The target is HolC from Aquaspirillaceae.

Target sequence: MTRVDFYHHVADPLSFACKLTRTVIGKGERLTVLFADEAALGAFDTRLWSVPAQGFVPHVRLDDPLAAETPVLLATSLPEVPPTGVLLNLSLGEPAGFPAWPRILEIVGEDAGQLDRAREVARAYKRAGLDTVYHDMTGK

Starting binder: GVTLRDLLVEFFGKYSELSYQVAKRLAGEIDDEDEFLEKALKAMEPKWKEFIERNKARGVTPEQEKLFYSFARRQHYPFFKHNFKVLKSQ

The two are predicted to dock like this:
């Protein structure tokens, strides 16, 4: 059964996403990150190269020939057969085929738009019967 | 045995701080991006080889070693290219 972890009250979602990526990789898990569009993917890709104090994280696009060997995969759409591991949903909506993932991570910023999108996605997860856990990131 | 994924995660986890310190030092000495990239990658190649050598006992295959070098270069190149721009803009 899929578990969903919502991290809410996140002041800087992009920086938090990079930190969360390192945490997932440090536990030996594989991570796929889903974006709404290429611009969002590019911003995350740039940020992963720019966080030197925590070390950079090996990553490629999901369609890269080395994807199977890479701990972090970046995509704007998911394949019909998803990769193994954890999904970090940084798209603006419900991930296609989300029940097939054993674990999904959601990040919710502080603006009303992000709160509305999070509520809509959470409803989809609840309708599907998924196990959802909330993490209050206030002051973090 | 050890997988290529394990080798990559362990290497970059262990050597990312060193990689950034190499970028800082060389960016302070070099203004030309192509010269910087050449020297930065040349500085890291011995670290790639040293890491593989230290891990031979874990069953690193020749194919894994070949792929590791290719992958390490493909990660270090954009890392250095990006950080050069950031460091020069400070």
């Amino acid at each position: 059964m899929t578990r969903v972890d919502f991290y809410h009250h996140v002041a800087d979602p992009l920086s938090f996403a990079c930190k969360l990526t390192r945490t997932v990789i440090g536990k030996g898990e594989r991570l796929t990150v889903l974006f709404a569009d290429e611009a969002a993917l590019g911003a995350f890709d740039t940020r992963l190269w720019s966080v030197p104090a925590q070390g950079f994280v090996p990553h490629v696009r999901l369609d890269d020939p080395l994807a199977a060997e890479t701990p972090v995969l970046l995509a704007t759409s998911l394949p019909e057969v998803p990769p193994t591991g954890v999904l970090l949903n940084l798209s603006l909506g419900e991930p296609a085929g989300f029940p097939a993932w054993p674990r999904i991570l959601e990040i919710v910023g502080e603006d009303a738009g992000q709160l509305d999108r999070a509520r809509e996605v959470a409803r989809a997860y609840k309708r599907a019967g998924l196990d959802t856990v909330y993490h209050d990131m206030t002051g973090k | 045995g050890v997988t290529l994924r394990d080798l990559l995660v362990e290497f970059f986890g262990k050597y990312s701080e060193l990689s950034y310190q190499v970028a800082k030092r060389l960016a302070g000495e070099i203004d030309d991006e192509d010269e910087f990239l050449e020297k930065a990658l040349k500085a890291m190649e011995p670290k790639w080889k040293e890491f593989i050598e230290r891990n031979k006992a874990r069953g690193v295959t020749p194919e894994q070693e070949k792929l590791f070098y290719s992958f390490a270069r493909r990660q270090h190149y954009p890392f250095f290219k990006h950080n050069f721009k950031v460091l020069k803009s400070q």

All structures and binding effects described here are computed, and none has been measured.

## Step 1: Y20H

The Y20H variant is predicted to bind about as well as the starting design. In binder helix 1, Tyr20 rests against target Pro52, while histidine instead hydrogen bonds to the backbone of target Val51. One contact apparently makes up for the other, and the starting design remains the incumbent.

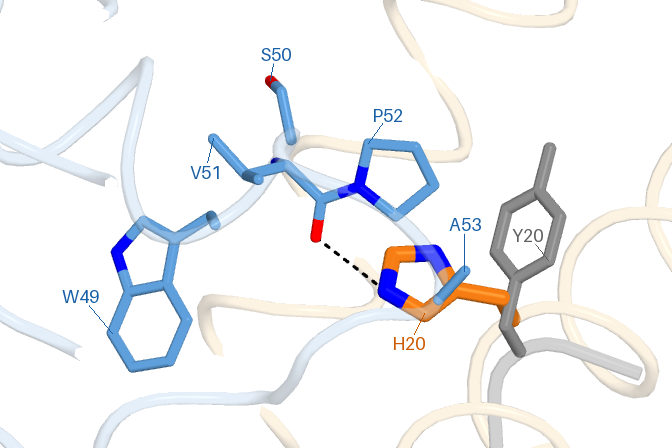
Y20H, with the old side chain in gray, the new one in orange, and target residues including Val51 and Pro52 in blue. Only one of the repeated predictions is pictured each time, with dashes for its possible hydrogen bonds; the text follows the consensus of the predictions, so the two can differ.

## Step 2: Q75I

Next is Q75I, which hurts predicted binding. Gln75, in binder helix 3, sits against target Trp49, Phe56 and Pro58 and hydrogen bonds to the backbone of target His59. Isoleucine's side chain cannot make that bond, a plausible cause, although the variant's placement is too uncertain to read contacts from. Gln75 stays.

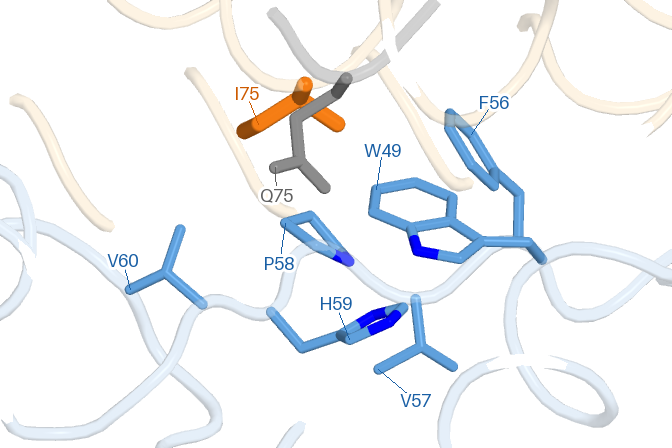
Q75I with target Trp49, Phe56, Pro58 and His59.

## Step 3: Q75W

Q75W is expected to make the binder less sticky toward HolC. Again the model gives no reliable arrangement for the complex. A bulky indole may fit poorly where the slender glutamine reaches the target backbone, and the incumbent is unchanged.

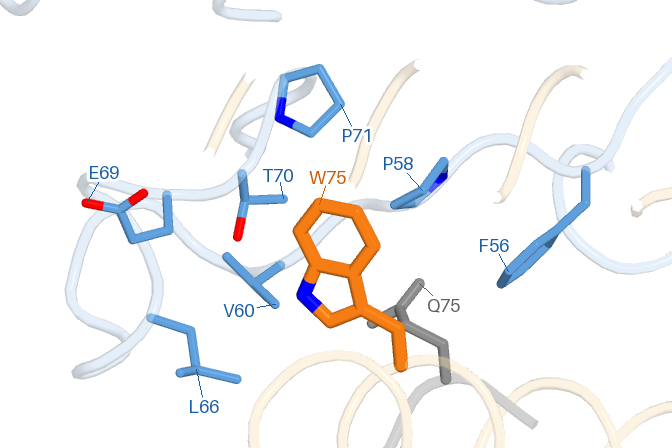
Q75W with target Phe56, Pro58, Val60 and Leu66.

## Step 4: H82E

For the binder carrying H82E, computed association is strongly favored over the incumbent. His82, in binder helix 3, contacts target Thr46 and Trp49 and hydrogen bonds to target Ser50. Glutamate keeps the packing but drops the bond. Elsewhere, binder Tyr20 and Asn83 gain packing with target Gln54 and Ser50 respectively, while binder Arg5 and Arg74 lose theirs with target Pro71 and Leu66.

A flexible polar chain may suit this spot better than a ring, though the contacts do not explain so large a gain. H82E is carried forward.

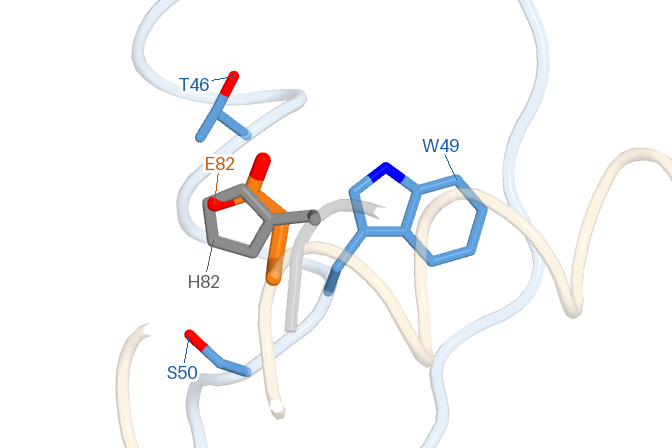
H82E with target Thr46, Trp49 and Ser50.

## Step 5: D34E

With D34E, the binder is predicted to bind much as before. Neither aspartate nor glutamate at this position in binder helix 2 makes lasting contact with HolC, and the charge is the same, so there is probably little for the target to sense. Asp34 stays.

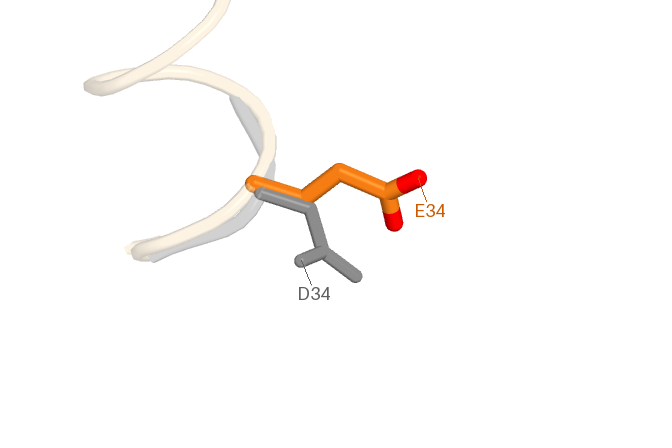
D34E, with no target residue near enough to draw.

## Step 6: P78L

P78L renders the modelled binder far less potent at binding HolC. Pro78, in binder helix 3, lies against target Trp49, and so does leucine. Other contacts shift: binder Tyr20 moves from target Gln54 to Pro52, binder Asn83 stops packing against target Ser50, and binder Arg5 and Ser16 settle against target Pro71 and Phe56 respectively.

Proline rings often stack well on aromatic faces, and the larger leucine may disturb how the binder sits. The replacement is dropped.

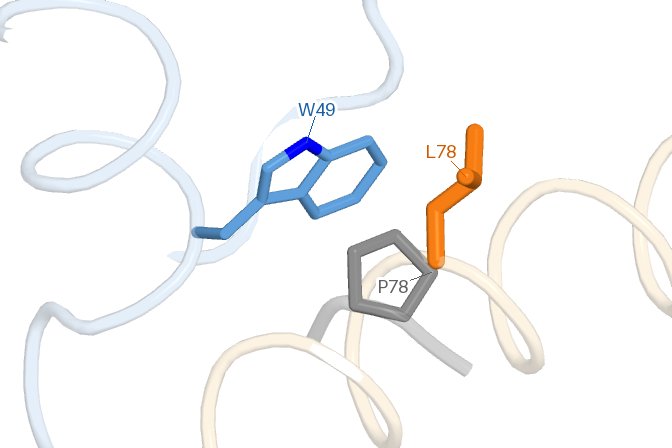
P78L beside target Trp49.

## Step 7: S16G

The S16G variant should, by prediction, bind more tightly than the incumbent. Ser16, in binder helix 1, hydrogen bonds to the backbone of target Phe56, whereas glycine only grazes target Gln54 and Phe56. Losing a bond and putting glycine in a helix are both usually costly, so perhaps removing the side chain gives this target loop room to settle. S16G joins H82E in the incumbent.

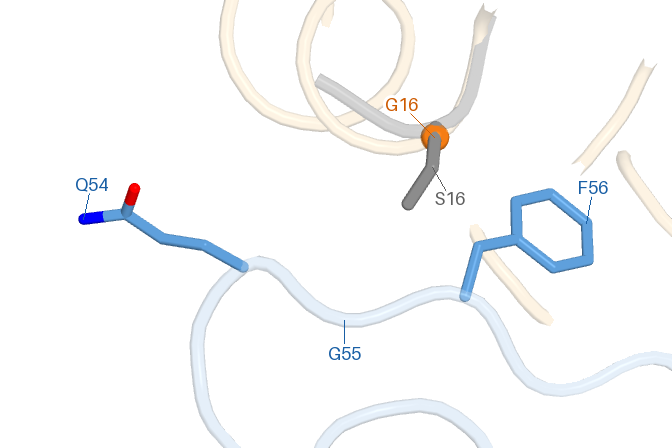
S16G with target Gln54, Gly55 and Phe56.

## Step 8: P78K

Now take P78K, which badly hurts predicted binding. Lysine still touches target Trp49. Binder Arg5, however, leaves target Glu69 for Gly28 and the Glu29 backbone, binder Ser19 and Tyr20 lose target Phe56 and Gln54 respectively, and binder Phe71 gains target Pro58.

Both a hydrophobic and a charged replacement now fare poorly and rearrange distant contacts, which suggests that proline's compact shape or its effect on the helix is what matters. Pro78 stays.

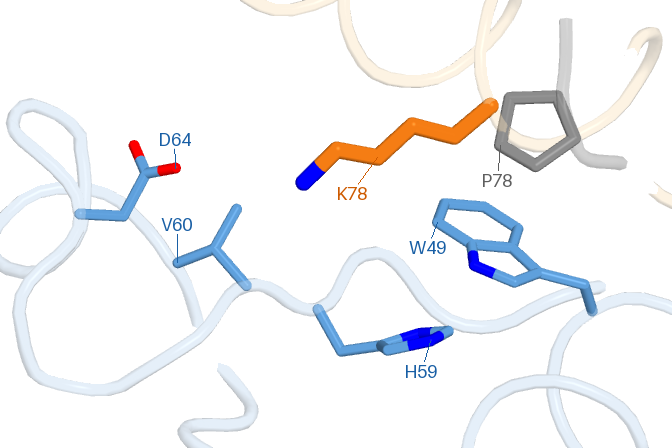
P78K with target Trp49, His59, Val60 and Asp64.

## Step 9: E82Q

In the model, E82Q leaves the binder about as sticky as it was. Glutamine keeps the contacts with target Thr46 and Trp49 and restores a hydrogen bond to target Ser50. Neither that bond nor the negative charge seems decisive, so the gain in step 4 more likely comes from the shape that glutamate and glutamine share. The incumbent keeps Glu82.

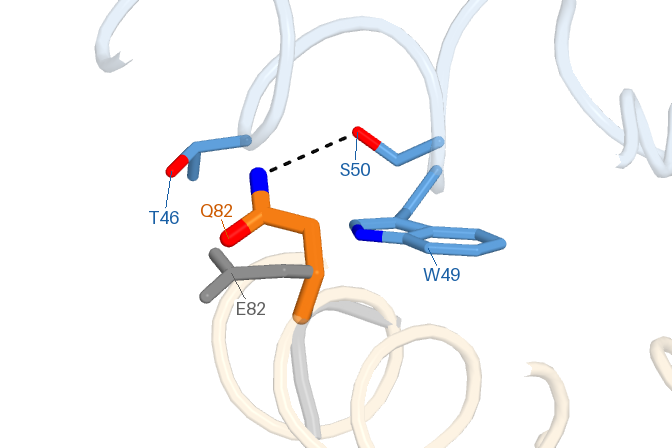
E82Q with target Thr46, Trp49 and Ser50.

## Step 10: Q75R

With Q75R, predicted association is strongly disfavored relative to the incumbent. The variant cannot be placed with confidence, so its contacts are unknown. Arginine can donate hydrogen bonds, but its length and charge may be unsuited to the largely nonpolar site around target Trp49, Phe56 and Pro58. Binder Gln75 is retained.

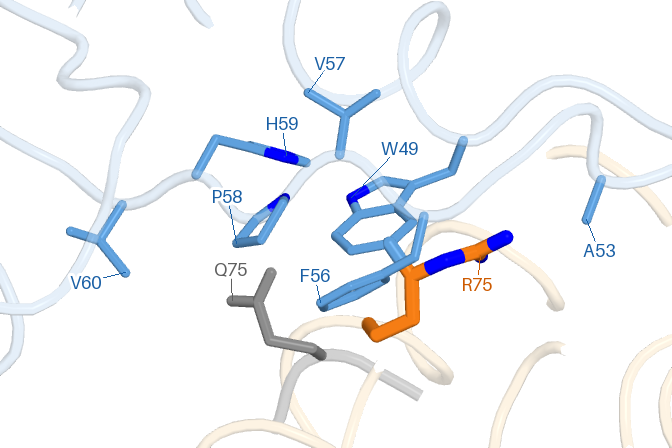
Q75R with target Trp49, Phe56, Pro58 and His59.

## Step 11: Q75L

Given Q75L, the binder is expected to bind far less readily. Leucine preserves the packing with target Trp49, Phe56 and Pro58 but loses the bond to the His59 backbone. Binder Phe71 trades target Val60 for Glu69, binder Arg74 regains target Leu66, and binder Ser19 and Tyr20 lose target Phe56 and Gln54.

Hydrophobic contact alone appears insufficient here, perhaps because it covers a polar backbone group without offering it a partner. The incumbent stands.

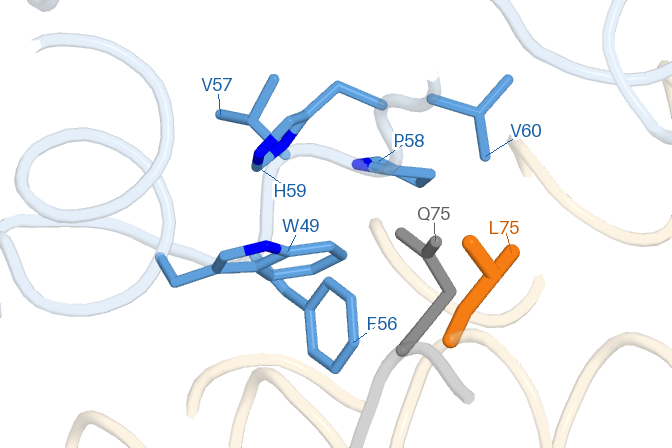
Q75L among target Trp49, Phe56, Pro58 and His59.

## Step 12: F12M

F12M makes the binder less potent in predicted binding. Phe12, in binder helix 1, lies against target Phe56 and Pro58. Methionine reaches both, although binder Ser19 loses touch with target Phe56. A flat, rigid ring probably matches these two target rings better than a flexible chain does, and Phe12 stays.

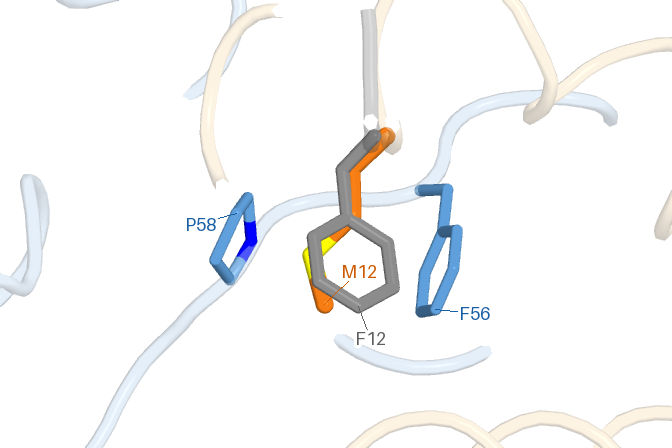
F12M with target Phe56 and Pro58.

## Step 13: R5N

The R5N variant is predicted to bind far less tightly than the incumbent. Arg5, in binder helix 1, leans on target Glu69 but also sits near the like charge of target Arg30. Asparagine removes that apparent repulsion and still touches Glu69, while binder Ser19 loses target Phe56.

Arginine's reach, or its charge near the glutamate, may outweigh the repulsion, but the contacts leave the size of the loss unexplained. Arg5 is kept.

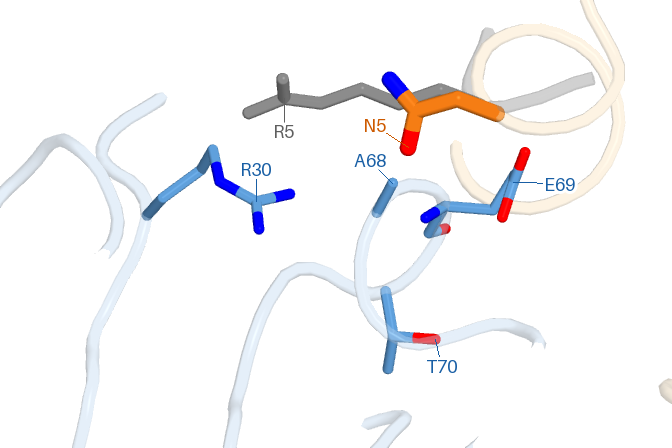
R5N with target Arg30, Ala68, Glu69 and Thr70.

## Step 14: F79M

Consider F79M, which hurts computed binding. Phe79, in binder helix 3, contacts target Trp49 and Phe56. Methionine keeps both partners, and the contact between binder Ser19 and target Phe56 again disappears. The likely cost is the loss of ring-to-ring packing, since touching the same residues need not mean fitting them equally well. Phe79 stays.

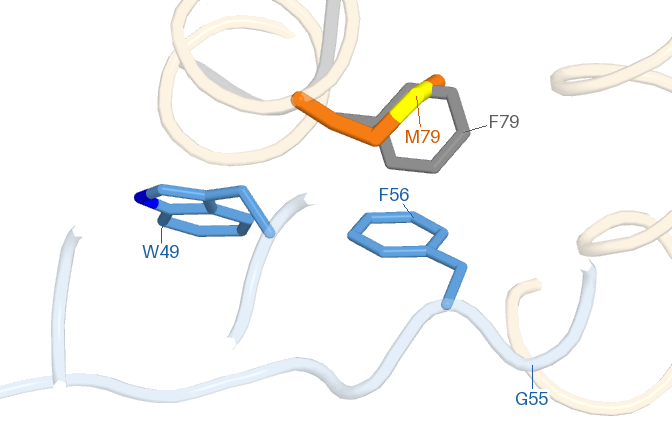
F79M with target Trp49, Gly55 and Phe56.

## Step 15: Q75T

For the Q75T binder, modelled association is much less favorable than for the incumbent. Threonine touches target Trp49, Phe56 and Pro58 but makes no bond to the His59 backbone, and binder Phe71 loses target Val60. Its hydroxyl is probably on too short a side chain, suggesting that this site needs glutamine's reach as well as its polarity. The replacement is dropped.

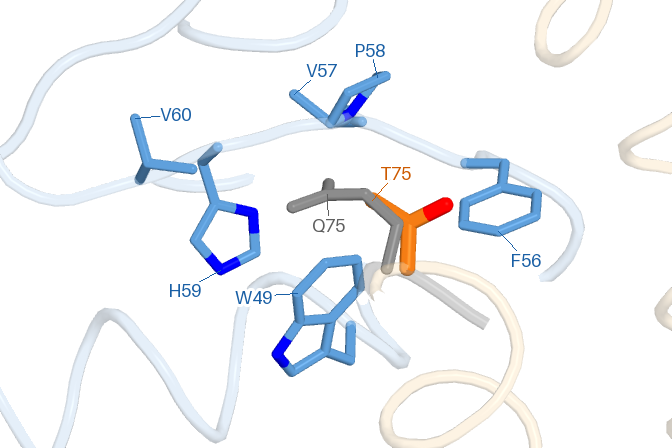
Q75T with target Trp49, Phe56, Pro58 and His59.

## Step 16: F12Y

With F12Y in place, the binder is predicted to bind less readily. Tyrosine meets target Phe56 and Pro58 just as phenylalanine does, so the contacts offer no explanation. The added hydroxyl may crowd the site or be costly to strip of water. The incumbent keeps Phe12.

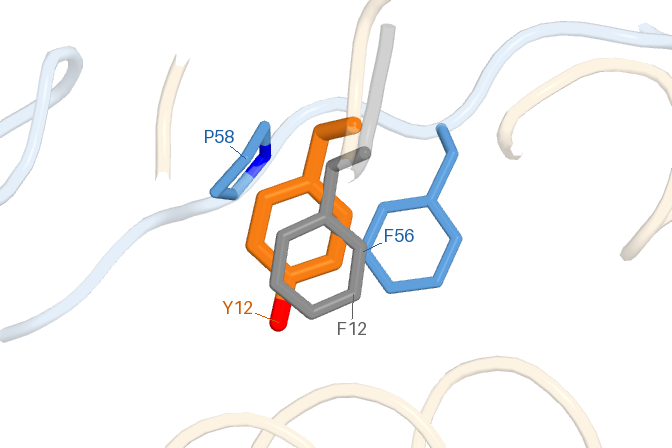
F12Y beside target Phe56 and Pro58.

## Step 17: L8I

L8I renders the binder more potent in computed binding. Leu8, in binder helix 1, only brushes target Glu69, whereas isoleucine packs against it, and binder Phe71 gains contact with target Pro58. Branching closer to the backbone may put the same hydrophobic bulk nearer the glutamate's methylene groups. L8I is carried forward.

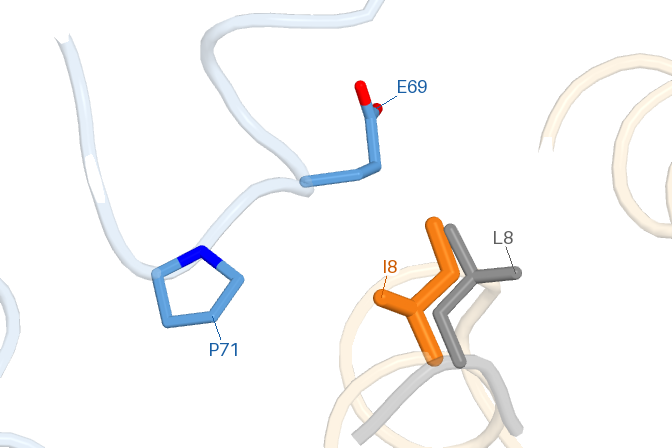
L8I with target Glu69 and Pro71.

## The final design

The best design of the series is L8I/S16G/H82E. It is predicted to bind far better than the starting design, and its interface is modelled with confidence.

Final binder: GVTLRDLIVEFFGKYGELSYQVAKRLAGEIDDEDEFLEKALKAMEPKWKEFIERNKARGVTPEQEKLFYSFARRQHYPFFKENFKVLKSQ

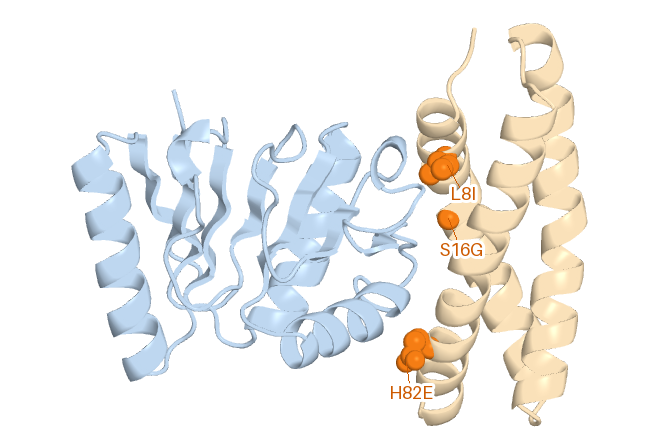
The final complex, with HolC in pale blue, the binder in pale orange and the L8I/S16G/H82E replacements as orange spheres.

## What HolC wants from a binder

The predictions favor a binder that closely fits target Trp49, Phe56 and Pro58. Binder Gln75 touches all three while bonding to the target's His59 backbone, and isoleucine, tryptophan, arginine, leucine and threonine all fare worse there. Around it, the binder does best with proline at 78 and phenylalanine at 12 and 79. Avoid leucine or lysine at 78, methionine in place of either ring, and tyrosine at 12.

Beside that core, the predictions prefer glycine to serine at binder position 16, and glutamate to histidine at 82, where glutamine serves about equally well. Near target Glu69 they favor isoleucine at binder position 8 and arginine at 5, which should not be shortened to asparagine despite the nearby target Arg30. Binder positions 20 and 34 each tolerate the one replacement tried.

The modelled interface also includes binder Phe71 against target Pro58, Val60, Leu66 and Thr70, a salt bridge from binder Arg74 to target Asp64, and a hydrogen bond from binder Asn83 to the target's Trp49 backbone. These positions are never varied, so the case for keeping them rests on their predicted contacts alone.